A tryptophan on a strand of LexA, the SOS-response transcriptional repressor from Halomonas, lies at the heart of the site covered by a 66-residue minibinder. All structures and effects described here are computed rather than measured.

Target sequence: MSTAKTIGERLRHLMEEQGIGENELARRSKVPQPTIHRILKGVSNSPRINNLEKLAASLGTTASFLAHGGGGQGLFGLSDTGMPMIGAAASASAVSARHNRAPPHPRFWSYPILTWSEATQAKRQKAPTPGDKNQCESSDYLKIGIAFWLKMCGDAMAAPIGVSPSLPERTLVLLDTGLQAVPGKLVLVELPDSPTPTLRMLIEESGRQYLKPLNPAYPLISLDNKCHILAVAIEARIKL

Starting binder: MKDVIKPYKGKDVELTEEQEELIYEFFRQELEEIKKEYGDVNHTLLMPFNVDGEYVVFEAEVEELQ

Folding the sequences together gives this model.
Amino acid sequence: MSTAKTIGERLRHLMEEQGIGENELARRSKVPQPTIHRILKGVSNSPRINNLEKLAASLGTTASFLAHGGGGQGLFGLSDTGMPMIGAAASASAVSARHNRAPPHPRFWSYPILTWSEATQAKRQKAPTPGDKNQCESSDYLKIGIAFWLKMCGDAMAAPIGVSPSLPERTLVLLDTGLQAVPGKLVLVELPDSPTPTLRMLIEESGRQYLKPLNPAYPLISLDNKCHILAVAIEARIKL
Amino acid sequence: MKDVIKPYKGKDVELTEEQEELIYEFFRQELEEIKKEYGDVNHTLLMPFNVDGEYVVFEAEVEELQ
């Protein structure tokens, strides 16, 4: 027979493993003690899924394990910062932290590193295939449109000493196509006679817009109707 | 591991089917919270785990988990 244990037996095992009685489990899980008692006695062989979810959360396991067995018996816990610990025995502290779902942990997202040629297509909302798993970097920035990293080439955006911002060669720059370009932002722009885009600061002077390099050795470019802003830069990272 | 969840930056960790299912469930729960907070978004989520004492990060595309 493929099923050797009942829901009640699995529940009792976890309770014994953690040293938790029926009254304590009722308090932690918010499942009434008589309901727990009926499950343990085998009187209730089809508990409501909501009750199984509450019991499972309190014991550091899944409703699926309680209901069916298999798939592990709660081989996880939480660290002090809320990180899942897989393969650790569940504890009352870890179960309580997971049950409460403290929301303040930061989330991180993965964005691809593109070539400058590939970046031209990002405005069309055609995501490049992320076939190379080693060609991405993380950020806590949540994208609005399409986000990607570019690696700076050359020194046109390397500002003079003591001037900020500065994006020297090999700086990774995170870009998002879903942001509005406003003066003062760094923008990825497609120029009419160039096969690849360039990164410049958008500025406005006397009602006209310009693309300013951060390196004053390079010329200012007038922003006209032949130029197309593709994305706005959000973050820069230099790996040493 | 289910096809939609991959190690971030190529670190391979041997996982049992039980461990894979737990990791998948954590991703699903986190995505439900993200949907409540931001609505439907298309992005690649990273989540750190401690697996048998080893620190690992997994990634998953939100749309493929649903």

That tryptophan, target W109, meets binder I34, H43, L45 and L46. The binder's first strand pairs with the target backbone, while its helix runs from target I86 past R107. This design is the current lead at the outset.

The first variant combines I34W, in the helix, with H43I, in the following loop. I34 rests on target R107 and W109, and H43 on W109, L142 and K143. Relative to the current lead, predicted binding deteriorates sharply. No reliable pose emerges; crowding around W109 is plausible, but neither substitution is isolated.

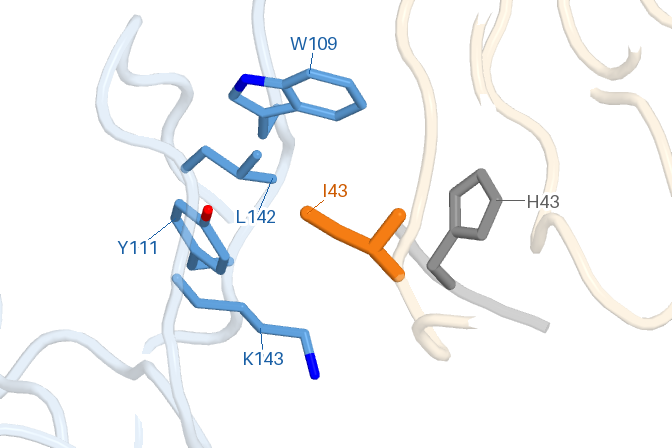
H43I, with the old side chain gray, the new one orange, and target W109, Y111, L142 and K143 blue. Here and below, any dashes link polar atoms that lie close in one sampled model; only those that persist from model to model count as bonds in the text.

N42D alters a loop residue with a backbone hydrogen bond to target K143, and F49W enlarges a strand residue lying against target P84 and I86. Benchmarked against the current lead, the variant ranks lower for predicted binding. Its placement is uncertain, though an indole may be too large for the space F49 fills.

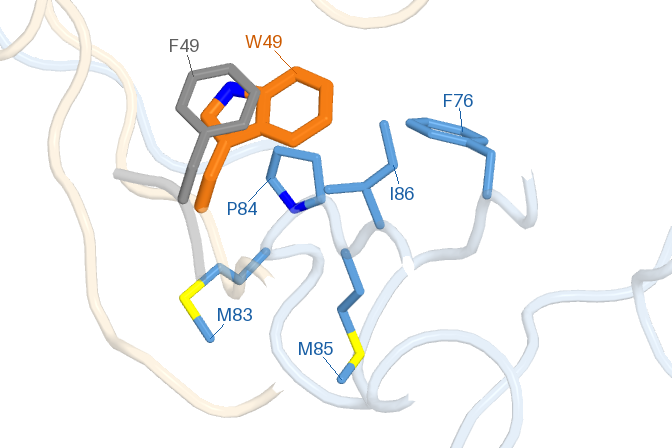
F49W beside target F76, P84 and I86.

Consider T44L with F49M, both in the first strand. T44 touches target S110 and pairs with its backbone, while F49 covers P84 and I86. Together they hurt modelled binding, and the new contacts cannot be assigned. Losing a strand-favoring threonine, a flat aromatic ring or both could be responsible.

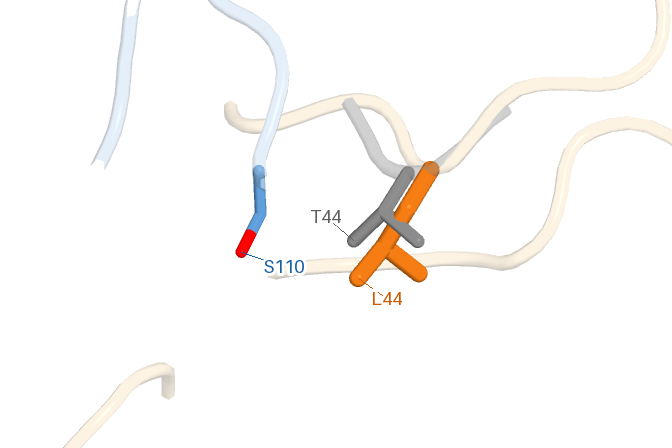
T44L next to target S110.

I23A shortens a helix residue touching target I86. It comes with L46M, at a strand position that meets target F108, W109, S110 and S138. The predicted outcome is a loss of affinity. Without a dependable pose, poorer hydrophobic packing at either site is only an inference.

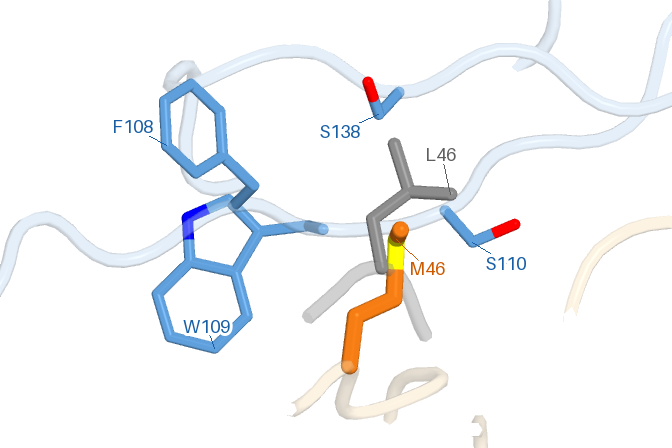
L46M among target F108, W109, S110 and S138.

E18G and Y38A trim two helix residues: E18 has no stable partner, and Y38 leans on target L142. The pair renders the binder neither more nor less potent in the prediction and is not kept. G18 grazes target A90, S91 and A92, and A38 scarcely reaches L142, suggesting that the tyrosine ring is dispensable.

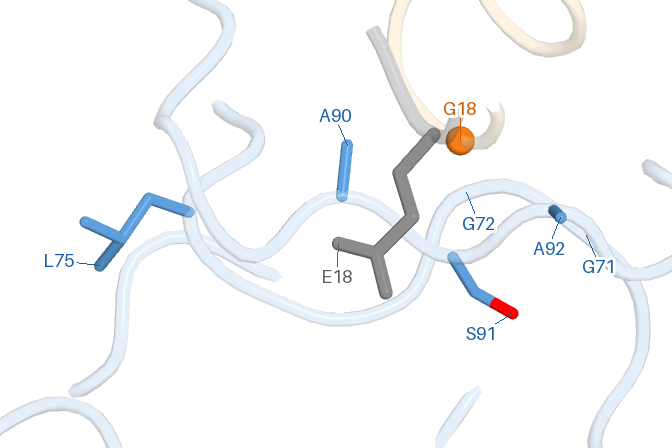
E18G near target A90, S91 and A92.

L22V and E33D each shorten a helix side chain by one carbon. L22 contacts target F76 and I86, whereas E33 only brushes R107. Given both, the binder is expected to bind better, and this variant becomes the current lead. V22 sits against target I86, A90, S91, A92 and V95, and D33 hydrogen-bonds to H99. Binder F26 exchanges target F76 for H99, and binder Q29 and K9 gain target S96 and C136, respectively. The shorter side chains may let the binder's helix settle against the target's, although their contributions cannot be separated.

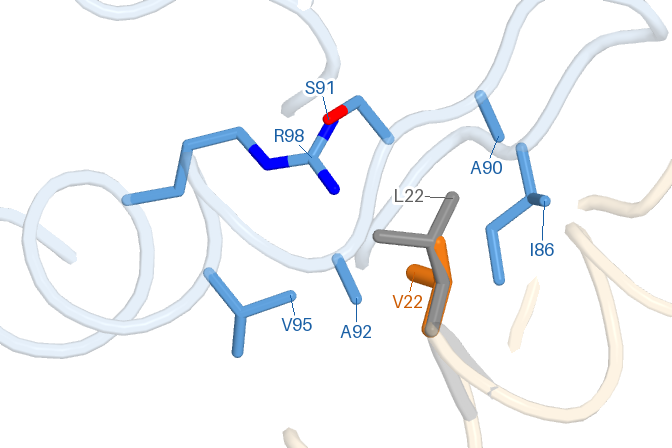
L22V, with the old binder laid onto the new pose, near target I86, A90, S91, A92 and V95.

The helix substitutions F26A and Y38H replace one ring contacting target P84, V95, R98 and H99 and another contacting L142. Predicted binding persists essentially unchanged, and the current lead stays. H38 still meets L142, but A26 only skims V95, and binder V22 loses target A92. The contacts do not explain why so much packing can be spared.

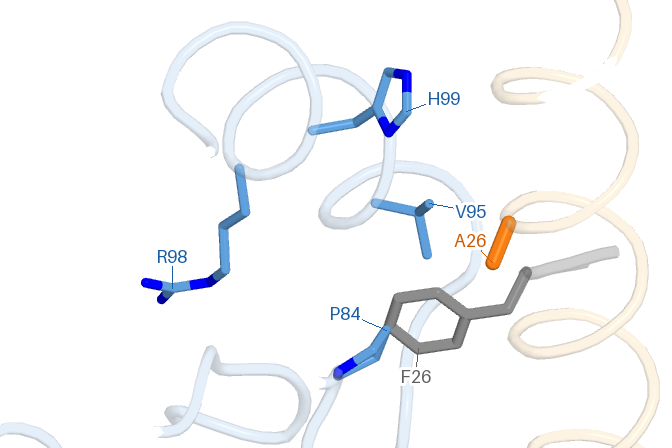
F26A facing target P84, V95, R98 and H99.

I34V shortens the helix residue on target R107 and W109, while Y55E places an acid where the second strand touches target M83. Against the current lead, the variant ranks about equally for computed binding and is set aside. Both new residues keep those partners, which may explain the tolerance. Binder Q19 gains target G87 and A88, and binder F26 trades R98 for F76.

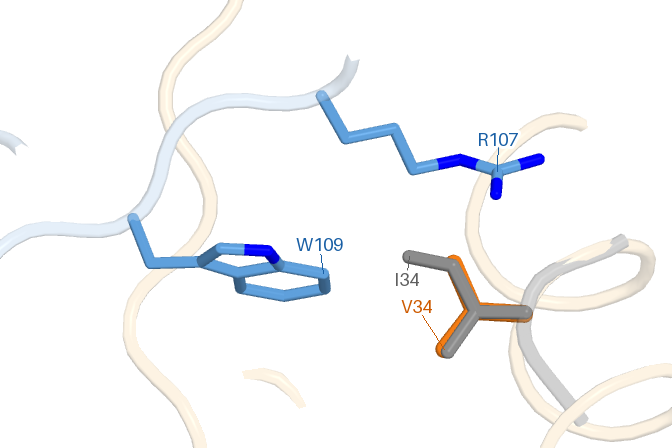
I34V against target R107 and W109.

Next come K9F and E30D. Loop residue K9 touches target C136 and forms a salt bridge with E137, though it lies near the like-charged K239. Helix residue E30 forms a salt bridge with target R107 and hydrogen bonds with H99 and H105. The pair severely hurts predicted binding, leaving no trustworthy pose. Phenylalanine cannot pair with an acid, and aspartate may be too short to reach all of E30's partners; either could account for the loss.

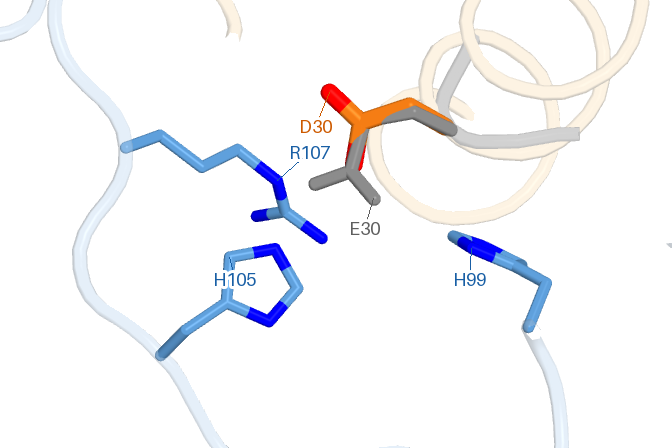
E30D, with the variant laid onto the earlier design's pose, beside target H99, H105 and R107.

E30S removes the carboxylate serving target H99, H105 and R107, and E61F changes a second-strand residue with no consistent target contact. The prediction is a loss of affinity. The new geometry is unresolved, but disruption of the polar network around E30 is the simpler explanation. An effect of F61 on the binder's fold remains possible.

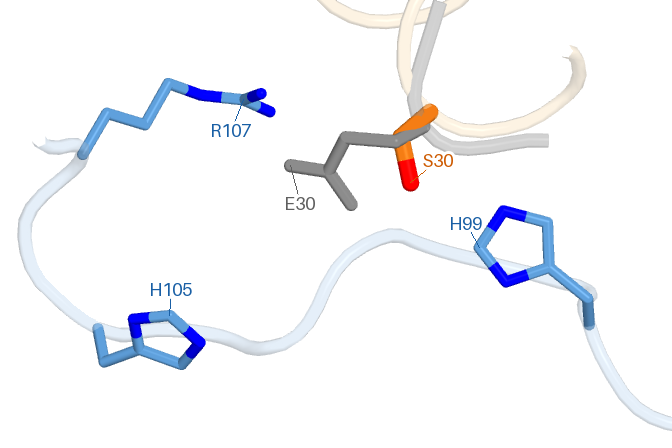
E30S with target H99, H105 and R107.

Y38R puts a charge at the helix contact with target L142, and L46Q puts an amide at the strand contact with F108, W109, S110 and S138. These substitutions render the binder far less potent in the prediction, with no well-defined pose. Burying a polar group at position 46 is probably costly, although arginine may contribute.

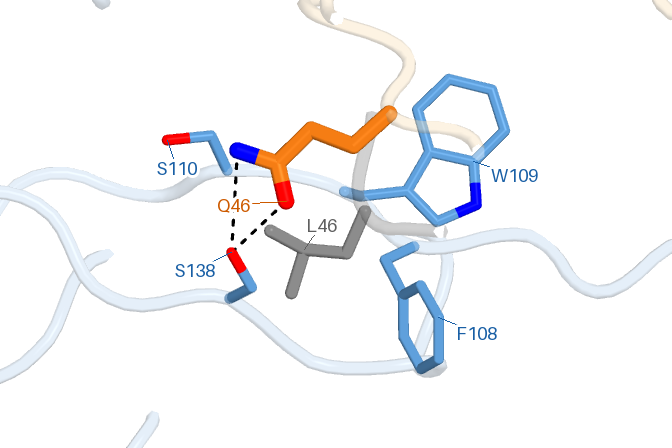
L46Q amid target F108, W109, S110 and S138.

Y38H now accompanies the loop substitution H43A. Y38 touches target L142, and H43 touches W109, L142 and K143. With both changes, the binder is expected to bind far better, and the variant becomes the current lead. H38 retains L142 and A43 retains only W109, while binder V41 newly meets both. Binder K9 also gains a hydrogen bond to the backbone of target C136. A small residue at 43 may let the loop close around the tryptophan. The earlier neutral result with Y38H points toward H43A, but F26A was present there, so the credit is uncertain.

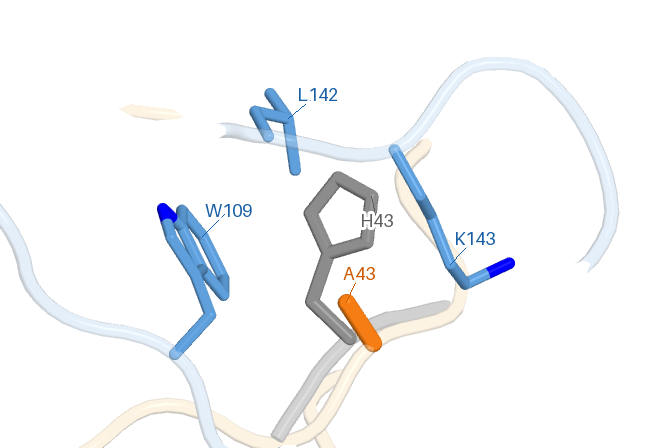
H43A beside target W109, L142 and K143.

Y8F and N42D alter two loop residues, the first touching target C136 and the second making a backbone hydrogen bond to K143. Relative to the current lead, modelled binding is about unchanged, and neither is retained. F8 reaches target S110, C136, E137 and S138, while binder K9 and V22 lose some packing, perhaps offsetting the gain. D42 preserves the backbone bond, which makes F49W the likelier cause of the earlier loss with N42D.

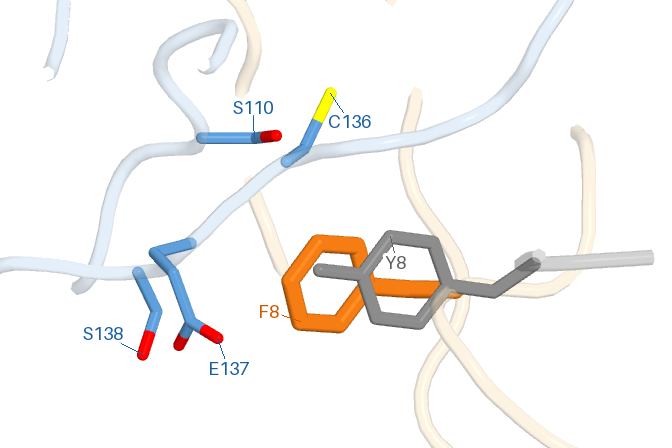
Y8F near target S110, C136, E137 and S138.

In the helix, E18L replaces a residue that just reaches target A90, and Q29H one that rests on S96 and H99. Benchmarked against the current lead, the variant ranks about level for predicted binding and is not adopted. Both new side chains reproduce the old contacts, so they appear to add little.

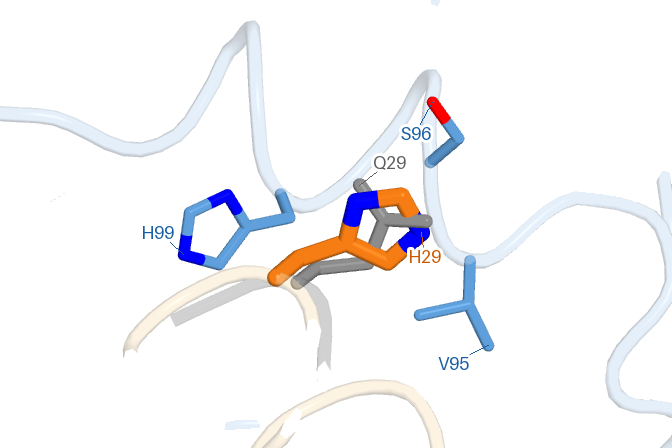
Q29H alongside target V95, S96 and H99.

Take E25D with N50V. Helix residue E25 lies on target V95, and strand residue N50 touches M85 while pairing with the backbone of P84 and I86. The substitutions make no appreciable difference to computed binding, and the current lead stands. V50 keeps its contacts and adds target M83, as befits a strand-favoring residue held through its backbone. D25 leaves V95 and only brushes target G71. Binder V22 and F26 lose some packing, possibly balanced by a new salt bridge from binder D33 to target R101.

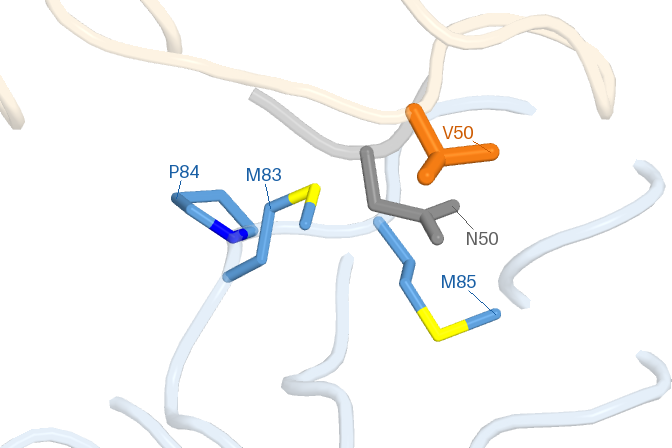
N50V over target M83, P84 and M85.

E21L and Q29E change two helix residues, one marginally touching target A92 and the other contacting S96 and H99. The predicted outcome is essentially no change in affinity, and the pair is not carried forward. Neither new residue holds a stable contact, suggesting that both positions are peripheral.

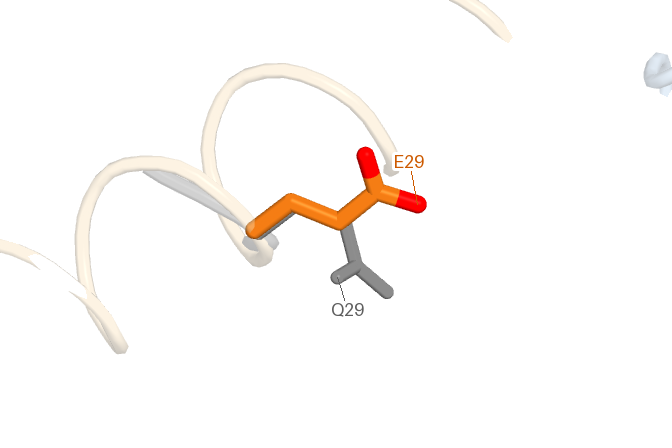
Q29E, with the old binder laid onto the new pose and no target residue close enough to be drawn.

The best design carries L22V, E33D, Y38H and H43A. Its interface is confidently modelled, and its predicted binding is far better than that of the starting binder.

Final binder: MKDVIKPYKGKDVELTEEQEEVIYEFFRQELEDIKKEHGDVNATLLMPFNVDGEYVVFEAEVEELQ

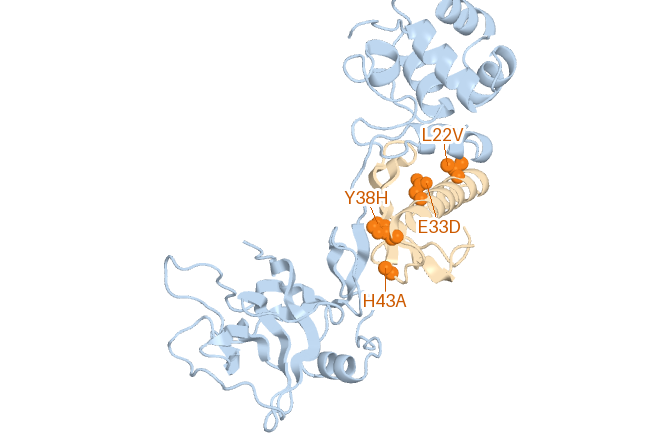
The final complex, with the target pale blue, the binder pale orange and the substituted side chains as orange spheres.

Against this target, the predictions favor a binder strand whose positions 44, 46, 50 and 52 pair with the backbone of target S110, F108, P84 and I86, with L46 and F49 supplying hydrophobic packing. Around target W109 they favor compact aliphatic residues: isoleucine or valine at binder position 34, V41, L45, and A43 together with H38 on neighboring target L142. Along the binder helix, V22 with D33 suits the target surface from I86 to H99. A glutamate at binder position 30 is preferred for target H99, H105 and R107, and binder K9 is probably worth keeping opposite target E137.

Binder positions 8, 18, 21, 25, 26, 29, 42, 50 and 55 accept the substitutions tried with little predicted effect. The predictions disfavor variants that shorten E30, replace L46 or F49, or combine tryptophan at 34 with isoleucine at 43. Because all substitutions come in pairs, these preferences for single positions remain inferences.